Student: An aspartate sits on a loop amid the helices of this site, on a SnoaL-like domain-containing protein from Actinomycetes. The binder is an antibody Fv.

Target: MNAPTDRADLIELLSRYADIADLKEFTELPGLVFTDPLTLDFESVADIPPMTTPLDDYLEIIRASFAPFTATHHAITGHVIGIDGDRATIHAHVRAEHWLSEEFTGGGPNRWLVVGFYDNEAVRTADGWRLDRVKLTATYQENAHLSGAALAAGQAR

Starting design: VH: EVQLQQSGTVLARPGASVKMSCEASGYTSTLDFAHWLKKRPGQGLEWIGTIFLRTGTTSYNQRFKGKAKLTAVTSTSTAYMELSSLTNEDSAVYYCTRVDLLLFSGNAFEYWGQGTTLTVSS VL: DIQMTQTTSSLSASLGDRVTISCRASQDVIDRLTWYQQKPDGTVKLLIYYAFVLHSGVPSRFSGSGSGTDYSLTISNLEQEDVANYFCQQSRNGKYTFGGGTKLEIK

Here is the predicted structure of the unmutated complex.
Amino acid sequence: MNAPTDRADLIELLSRYADIADLKEFTELPGLVFTDPLTLDFESVADIPPMTTPLDDYLEIIRASFAPFTATHHAITGHVIGIDGDRATIHAHVRAEHWLSEEFTGGGPNRWLVVGFYDNEAVRTADGWRLDRVKLTATYQENAHLSGAALAAGQAR
Amino acid sequence: EVQLQQSGTVLARPGASVKMSCEASGYTSTLDFAHWLKKRPGQGLEWIGTIFLRTGTTSYNQRFKGKAKLTAVTSTSTAYMELSSLTNEDSAVYYCTRVDLLLFSGNAFEYWGQGTTLTVSS
Amino acid sequence: DIQMTQTTSSLSASLGDRVTISCRASQDVIDRLTWYQQKPDGTVKLLIYYAFVLHSGVPSRFSGSGSGTDYSLTISNLEQEDVANYFCQQSRNGKYTFGGGTKLEIK
Repeated sequence: MNAPTDRADLIELLSRYADIADLKEFTELPGLVFTDPLTLDFESVADIPPMTTPLDDYLEIIRASFAPFTATHHAITGHVIGIDGDRATIHAHVRAEHWLSEEFTGGGPNRWLVVGFYDNEAVRTADGWRLDRVKLTATYQENAHLSGAALAAGQAR
Repeated sequence: EVQLQQSGTVLARPGASVKMSCEASGYTSTLDFAHWLKKRPGQGLEWIGTIFLRTGTTSYNQRFKGKAKLTAVTSTSTAYMELSSLTNEDSAVYYCTRVDLLLFSGNAFEYWGQGTTLTVSS
Repeated sequence: DIQMTQTTSSLSASLGDRVTISCRASQDVIDRLTWYQQKPDGTVKLLIYYAFVLHSGVPSRFSGSGSGTDYSLTISNLEQEDVANYFCQQSRNGKYTFGGGTKLEIK
């Protein structure tokens, strides 16, 4: 693949990353998006430290954490991509919205908003580009308390 | 129902080491953190450290580095804490807490063990 | 370390009262504030996290409020089962510190 194809593939990689969460697709897309293992750095919004995990463990975490949301939407734009051989960096802007059912909110606000940046890293594998490091930095949030919905629903899981 | 069972009361002499345990049952996931806390009479709880059971990755309160060592055995869902070079200042009740590994847990300690009492006396 | 202070160590109230327990942080904890209930038998329950989100199964008479460095737990319509020690926890940056607790008694 040449540099124009690599750039297009890296942009699509982040779109497929968003689809995992927004479509709750945890079977086929993850293997097309991530390495196994991968490094997660959600310290800016999440309550866990940066960690390197097997892909299956990450998928279990995401499935459990996102299960209470009735919908999510990750708008990812403004990609700035650096390619150095078989490694790449992907800086992008994100607006991520997460909605909860009225059961969890009791009629209050039901949308958790995160605005910020992804600073991700990718590696070229035999089967194409894959993300091996995901970092989210939140610059603004609305209703961040709704992020704990999975813990609030935990007895049901 | 998730339940945490901690090991029993320990009587120890100064300079010794002790190892205490925290076994979970009723989990549907094997991905969790264990936190260890110290409670002395008339004082608030102190956080000692945290371990991610799957990988053994640890984070310590700086005040307990070199004093406490956290380990885990995933197959039995058991977390361990070893305290070394015991002094009477180590006499306390030690709590284990467990929480599922979730991106958005609020860093709240959802499940608590009953506590392990350690008495260090000469 | 962010220090957590509960200046009231014990509190007496009557059944049906509304009581407020305070917790102060030495610096902003950005709502990473949790309330726990420890019953006389030693068992500990999570009540509230993210400063005001009620944990599953906790009665609605419990509520949390505050921001920045000053947080409160309110118990409305006090019941006998509410006799307990109440303590706060901050968790900013994955570091955990705790208040000294407030023991609530019914007079």

How should I read the comparisons?

Tutor: Every structure and binding verdict here comes from computation, not experiment. HC and LC mark the binder's heavy and light chains, each numbered sequentially. Each candidate is compared with the parent sequence, the best design so far.

Student: Is predicted binding worse or better with HC p.Ala108Ile?

Tutor: Better, so it enters the parent sequence. Either side chain at this CDR-H3 position only grazes target Leu151, so the contacts offer no clear explanation.

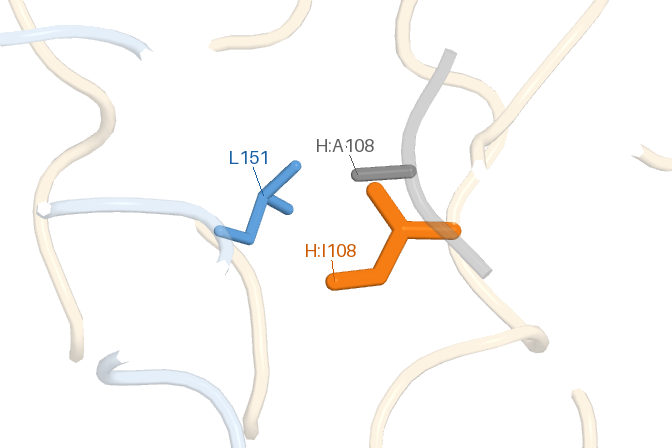
HC p.Ala108Ile beside target Leu151, with the old side chain gray, the new one orange and the target blue. The close-ups each come from a single predicted structure, whose polar contacts are dashed; the text goes by what most predictions agree on, which may be fewer bonds.

Student: Do HC p.Leu103Ser and p.Phe104Ala together tend to improve or spoil binding?

Tutor: They are predicted to improve it, and both are kept. These bulky CDR-H3 residues lie against target Phe42, Phe66 and Trp112. Afterwards the pose shifts: HC Ser103 makes little contact, HC Ala104 meets target Ala152, and CDR-H2 reaches target Thr52. Smaller side chains may let the antibody settle better, though neither earns separate credit.

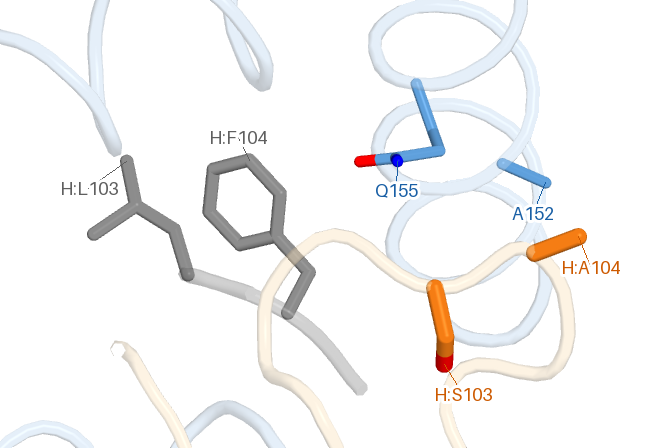
HC p.Leu103Ser and p.Phe104Ala near target Ala152 and Gln155, with the old binder laid onto the new pose.

Student: Tag the candidate with HC p.Leu31Trp, HC p.Ile108Ala and LC p.Ile30Asp: better, worse or tie.

Tutor: Better, as modelled. All are carried forward, returning HC 108 to alanine. The pose shifts again. In CDR-H1, tryptophan covers target Asp57, Glu60 and Ile61, as leucine does, perhaps more fully. HC 108 gives up contact with target Asp47 and Pro49, and LC Asp30 in CDR-L1 merely brushes target Gln141. Their contributions cannot be separated.

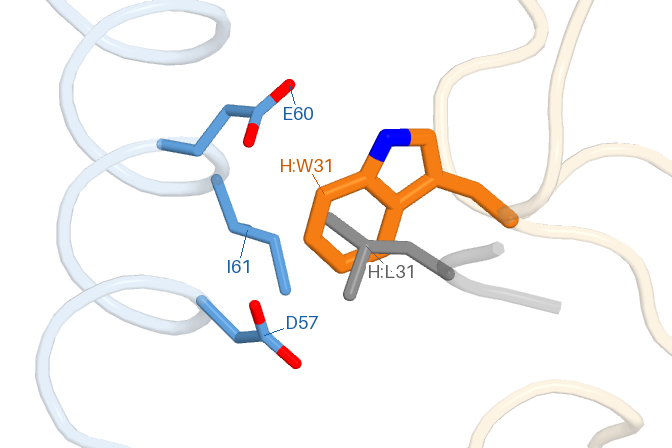
HC p.Leu31Trp with target Asp57, Glu60 and Ile61.

Student: Is binding worse or better with LC p.Ser91Thr?

Tutor: Far worse in the prediction, so the parent sequence stands. Both CDR-L3 residues only skim target Asp47, but LC Arg32 loses its hydrogen bond to the target Ser44 backbone, and HC contacts with target Met51 thin out. The added methyl may disturb its neighbours.

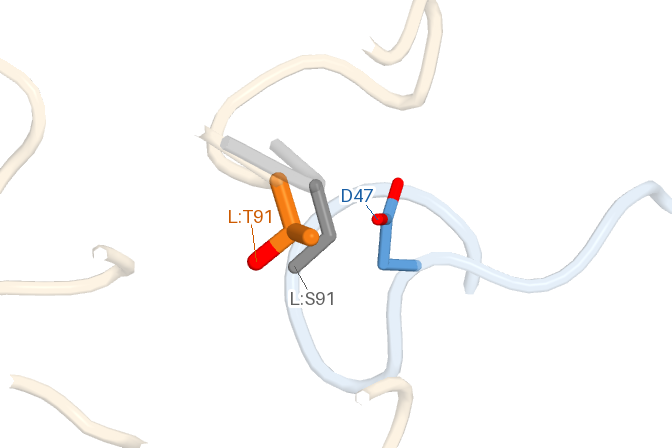
LC p.Ser91Thr beside target Asp47.

Student: Would HC p.Phe33Tyr, HC p.Arg54Lys and LC p.Ser91Gly improve or spoil binding?

Tutor: They are expected to spoil it. HC Phe33 in CDR-H1 rests on target Ile48, Pro49 and Met51, whereas tyrosine finds no stable contact. In CDR-H2, lysine keeps arginine's salt bridge to target Asp57 but not its packing. LC 91 stays peripheral. Lost packing is a plausible cause.

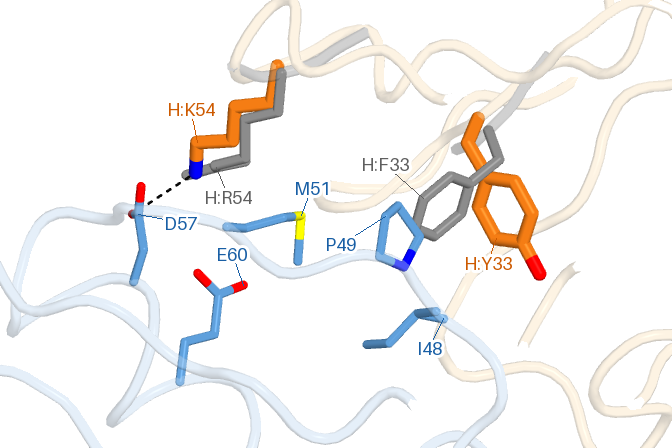
HC p.Phe33Tyr and p.Arg54Lys with target Ile48, Pro49, Met51, Asp57 and Glu60.

Student: Better, worse or tie for LC p.Arg32Phe?

Tutor: Worse, by a wide predicted margin. This CDR-L1 arginine forms a salt bridge with target Asp47 and hydrogen-bonds to the backbone of target Ser44 and Val45. Phenylalanine can do neither, which may be why no reliable pose emerges.

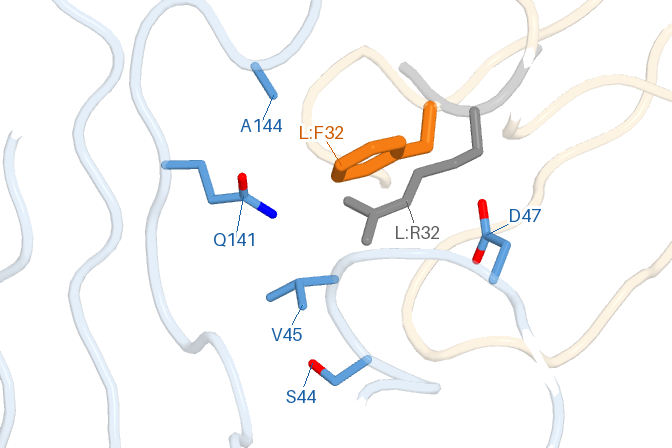
LC p.Arg32Phe with target Ser44, Val45 and Asp47.

Student: Is binding worse or better with LC p.Gly94His?

Tutor: Far worse, as computed. Glycine in CDR-L3 hardly meets target Asp47. Histidine presses against it and hydrogen-bonds to target Glu43, but target Asp47 loses its salt bridge with LC Arg32 and its backbone hydrogen bond from HC Asn107. The new contacts seem to displace more valuable ones.

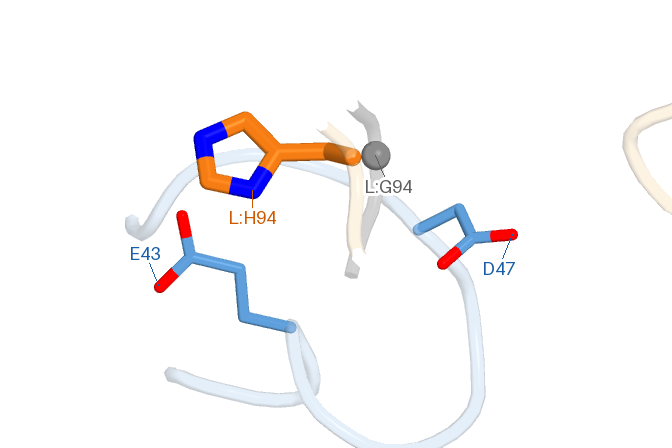
LC p.Gly94His with target Glu43 and Asp47.

Student: Do HC p.Thr55Tyr, HC p.Leu102Ile and LC p.Tyr50Asp tend to help or harm?

Tutor: They greatly harm predicted binding, leaving no dependable pose. In the parent sequence, HC Thr55 is marginal, HC Leu102 nestles against target Ile61, Ala64 and Leu151, and LC Tyr50 in CDR-L2 covers target Ala144 and His145. Disrupting either patch could be responsible.

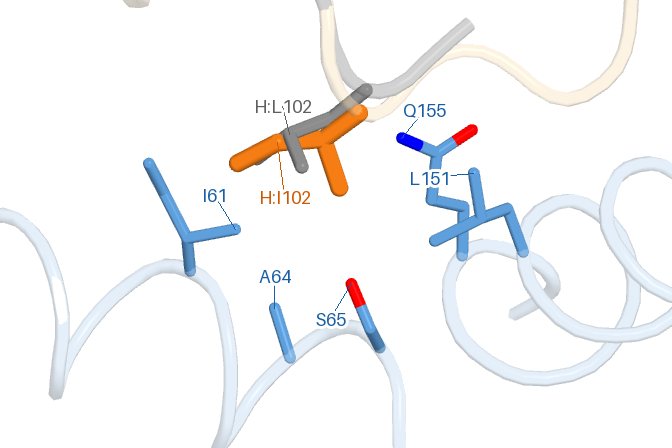
HC p.Leu102Ile among target Ile61, Ala64, Ser65, Leu151 and Gln155.

Student: How would you tag HC p.Ala104Thr: better, worse or tie?

Tutor: Worse, by prediction. Alanine sits against target Gly148, while threonine contacts target Leu151 and Ala152 instead. A helix surface at glycine allows close approach, which may suit a small partner. That also fits the earlier candidate replacing phenylalanine here.

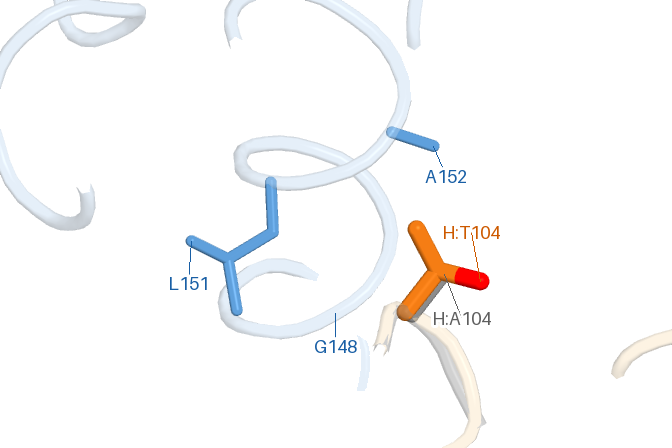
HC p.Ala104Thr with target Gly148, Leu151 and Ala152.

Student: Is binding worse or better with HC p.Arg54His and LC p.Val53His?

Tutor: Much worse, as modelled. HC 54 loses its salt bridge and packing with target Asp57, plausibly because histidine is shorter and mostly neutral. LC 53 in CDR-L2 still touches target His145, though neighbouring LC Phe52 no longer does. Either substitution could contribute.

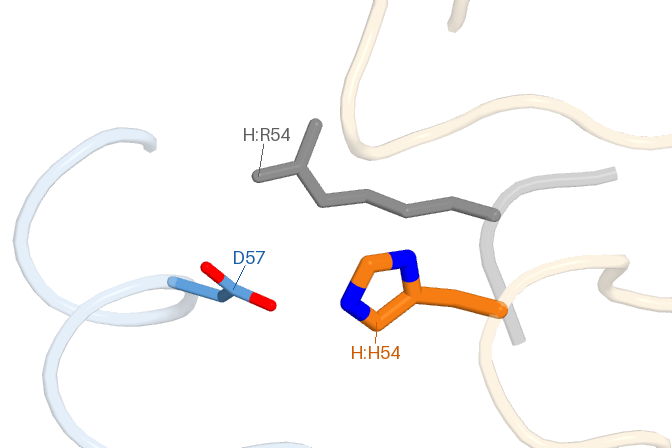
HC p.Arg54His beside target Asp57.

Student: Does HC p.Phe33Gln tend to improve or spoil binding?

Tutor: It is predicted to spoil it. Glutamine gives up target Ile48, Pro49 and Met51, although HC Phe52 takes over part of that patch. Like tyrosine, it may be too polar for this greasy surface.

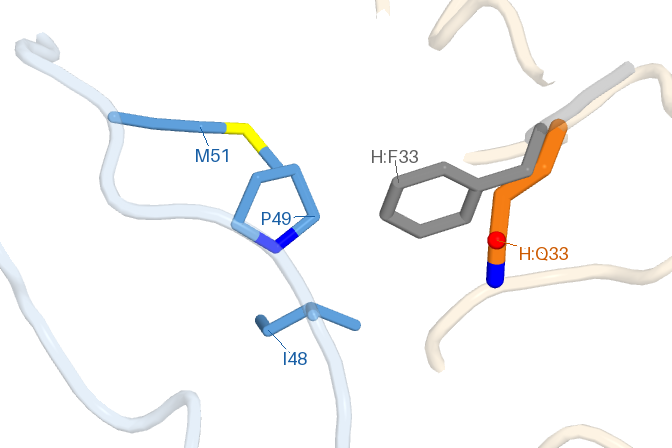
HC p.Phe33Gln with target Ile48, Pro49 and Met51.

Student: Tag HC p.Asn107Arg with LC p.Arg32Gly and LC p.Val53Asp: better, worse or tie.

Tutor: Far worse in the model, with no trustworthy placement. HC Asn107 in CDR-H3 normally hydrogen-bonds to the backbone of target Ala46 and Asp47. This candidate replaces it, removes the arginine paired with that aspartate, and puts a charge where valine meets target His145. The blame cannot be divided.

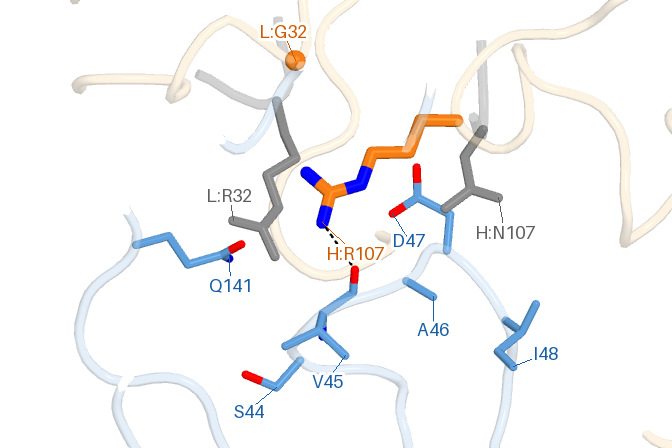
HC p.Asn107Arg and LC p.Arg32Gly with target Ser44, Val45, Ala46 and Asp47.

Student: Is binding worse or better with HC p.Trp31Arg?

Tutor: The prediction is far worse. Arginine still lies along target Asp57 and Glu60 and adds a salt bridge to the former, but loses target Ile61. Charge pairing apparently cannot replace nonpolar coverage here.

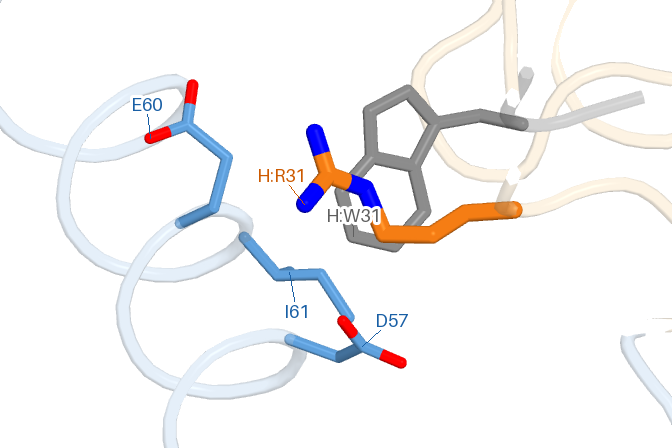
HC p.Trp31Arg with target Asp57, Glu60 and Ile61.

Student: Would HC p.Trp31Thr, HC p.Arg54His and LC p.Tyr50Thr improve or spoil binding?

Tutor: They are expected to spoil it badly, and the pose becomes uncertain. The original side chains cover target Asp57, Glu60, Ile61, Ala144 and His145. Shrinking them together probably removes support on both sides of the site.

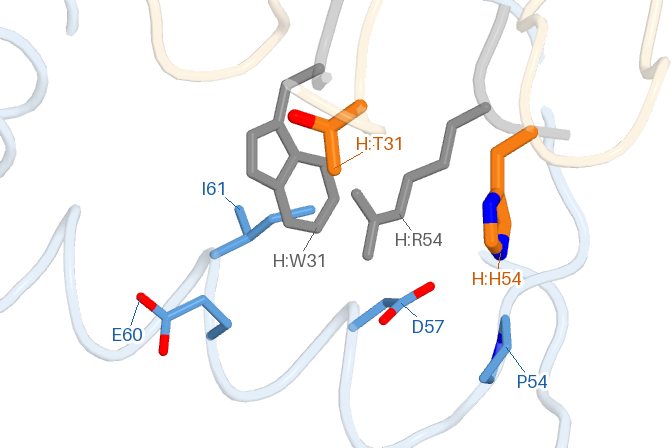
HC p.Trp31Thr and p.Arg54His with target Pro54, Asp57, Glu60 and Ile61.

Student: Better, worse or tie for LC p.Tyr50Ser?

Tutor: Far worse, as computed. Serine loses tyrosine's hold on target Ala144 and His145, and LC Val53 also leaves that histidine. Serine seems too small to span the gap.

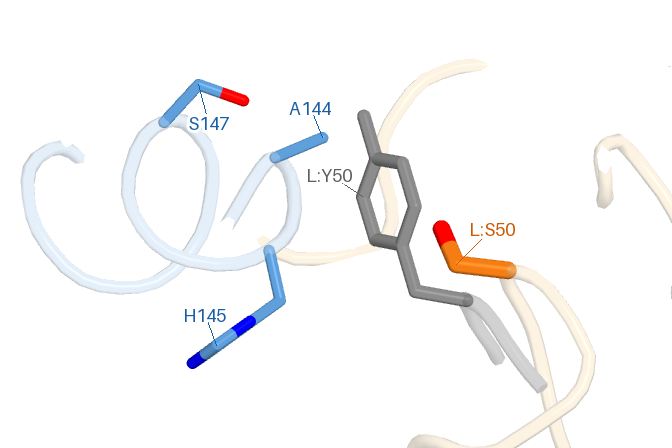
LC p.Tyr50Ser with target Ala144, His145 and Ser147.

Student: Is binding worse or better with LC p.Tyr50Ile?

Tutor: Predicted binding is far worse. Isoleucine retains target His145 but not Ala144, and HC Ala104 leaves target Gly148. Alongside serine, this suggests that tyrosine's broad ring matters beyond simple hydrophobicity.

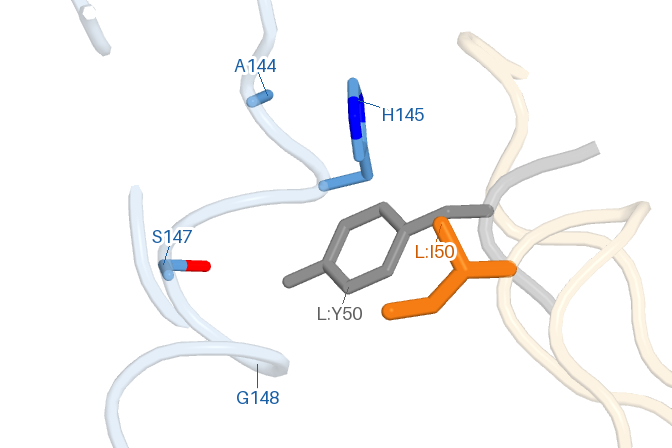
LC p.Tyr50Ile with target Ala144, His145, Ser147 and Gly148.

Student: Which design ranks highest overall?

Tutor: The one carrying HC p.Leu31Trp, HC p.Leu103Ser, HC p.Phe104Ala and LC p.Ile30Asp. Its predicted binding is far better than the start's, with a confidently modelled interface.

Its sequence: VH: EVQLQQSGTVLARPGASVKMSCEASGYTSTWDFAHWLKKRPGQGLEWIGTIFLRTGTTSYNQRFKGKAKLTAVTSTSTAYMELSSLTNEDSAVYYCTRVDLLSASGNAFEYWGQGTTLTVSS VL: DIQMTQTTSSLSASLGDRVTISCRASQDVDDRLTWYQQKPDGTVKLLIYYAFVLHSGVPSRFSGSGSGTDYSLTISNLEQEDVANYFCQQSRNGKYTFGGGTKLEIK

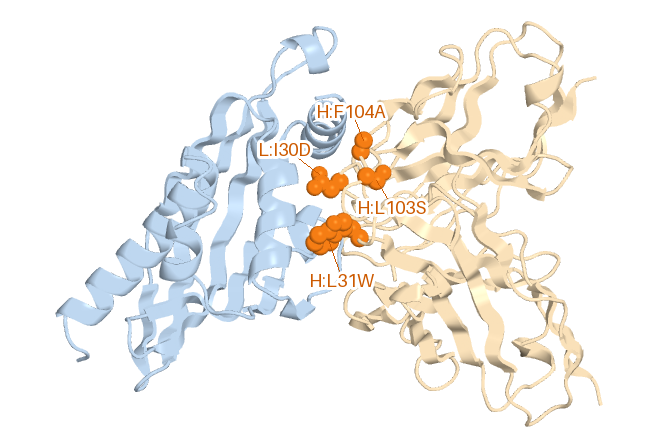
The whole complex, target pale blue and binder pale orange, with side chains that differ from the start as orange spheres.

Student: What does this target want from a binder?

Tutor: The predictions favor a polar grip around target Asp47, with arginine at LC 32 pairing with its charge and asparagine at HC 107 bonding to its backbone. Around that, they favor aromatic rings: HC Phe33 on target Ile48, Pro49 and Met51, HC Trp31 reaching target Ile61, and LC Tyr50 on target Ala144 and His145. HC Leu101 and Leu102 add nonpolar packing. Arginine at HC 54, facing target Asp57, and a small residue at HC 103 also look preferable, though only combined substitutions support them. HC 104 does best as alanine.

They disfavor polar replacements at HC 33, trading nonpolar contact for charge at HC 31, losing the ring at LC 50, and added bulk at LC 91 or 94, beside target Asp47.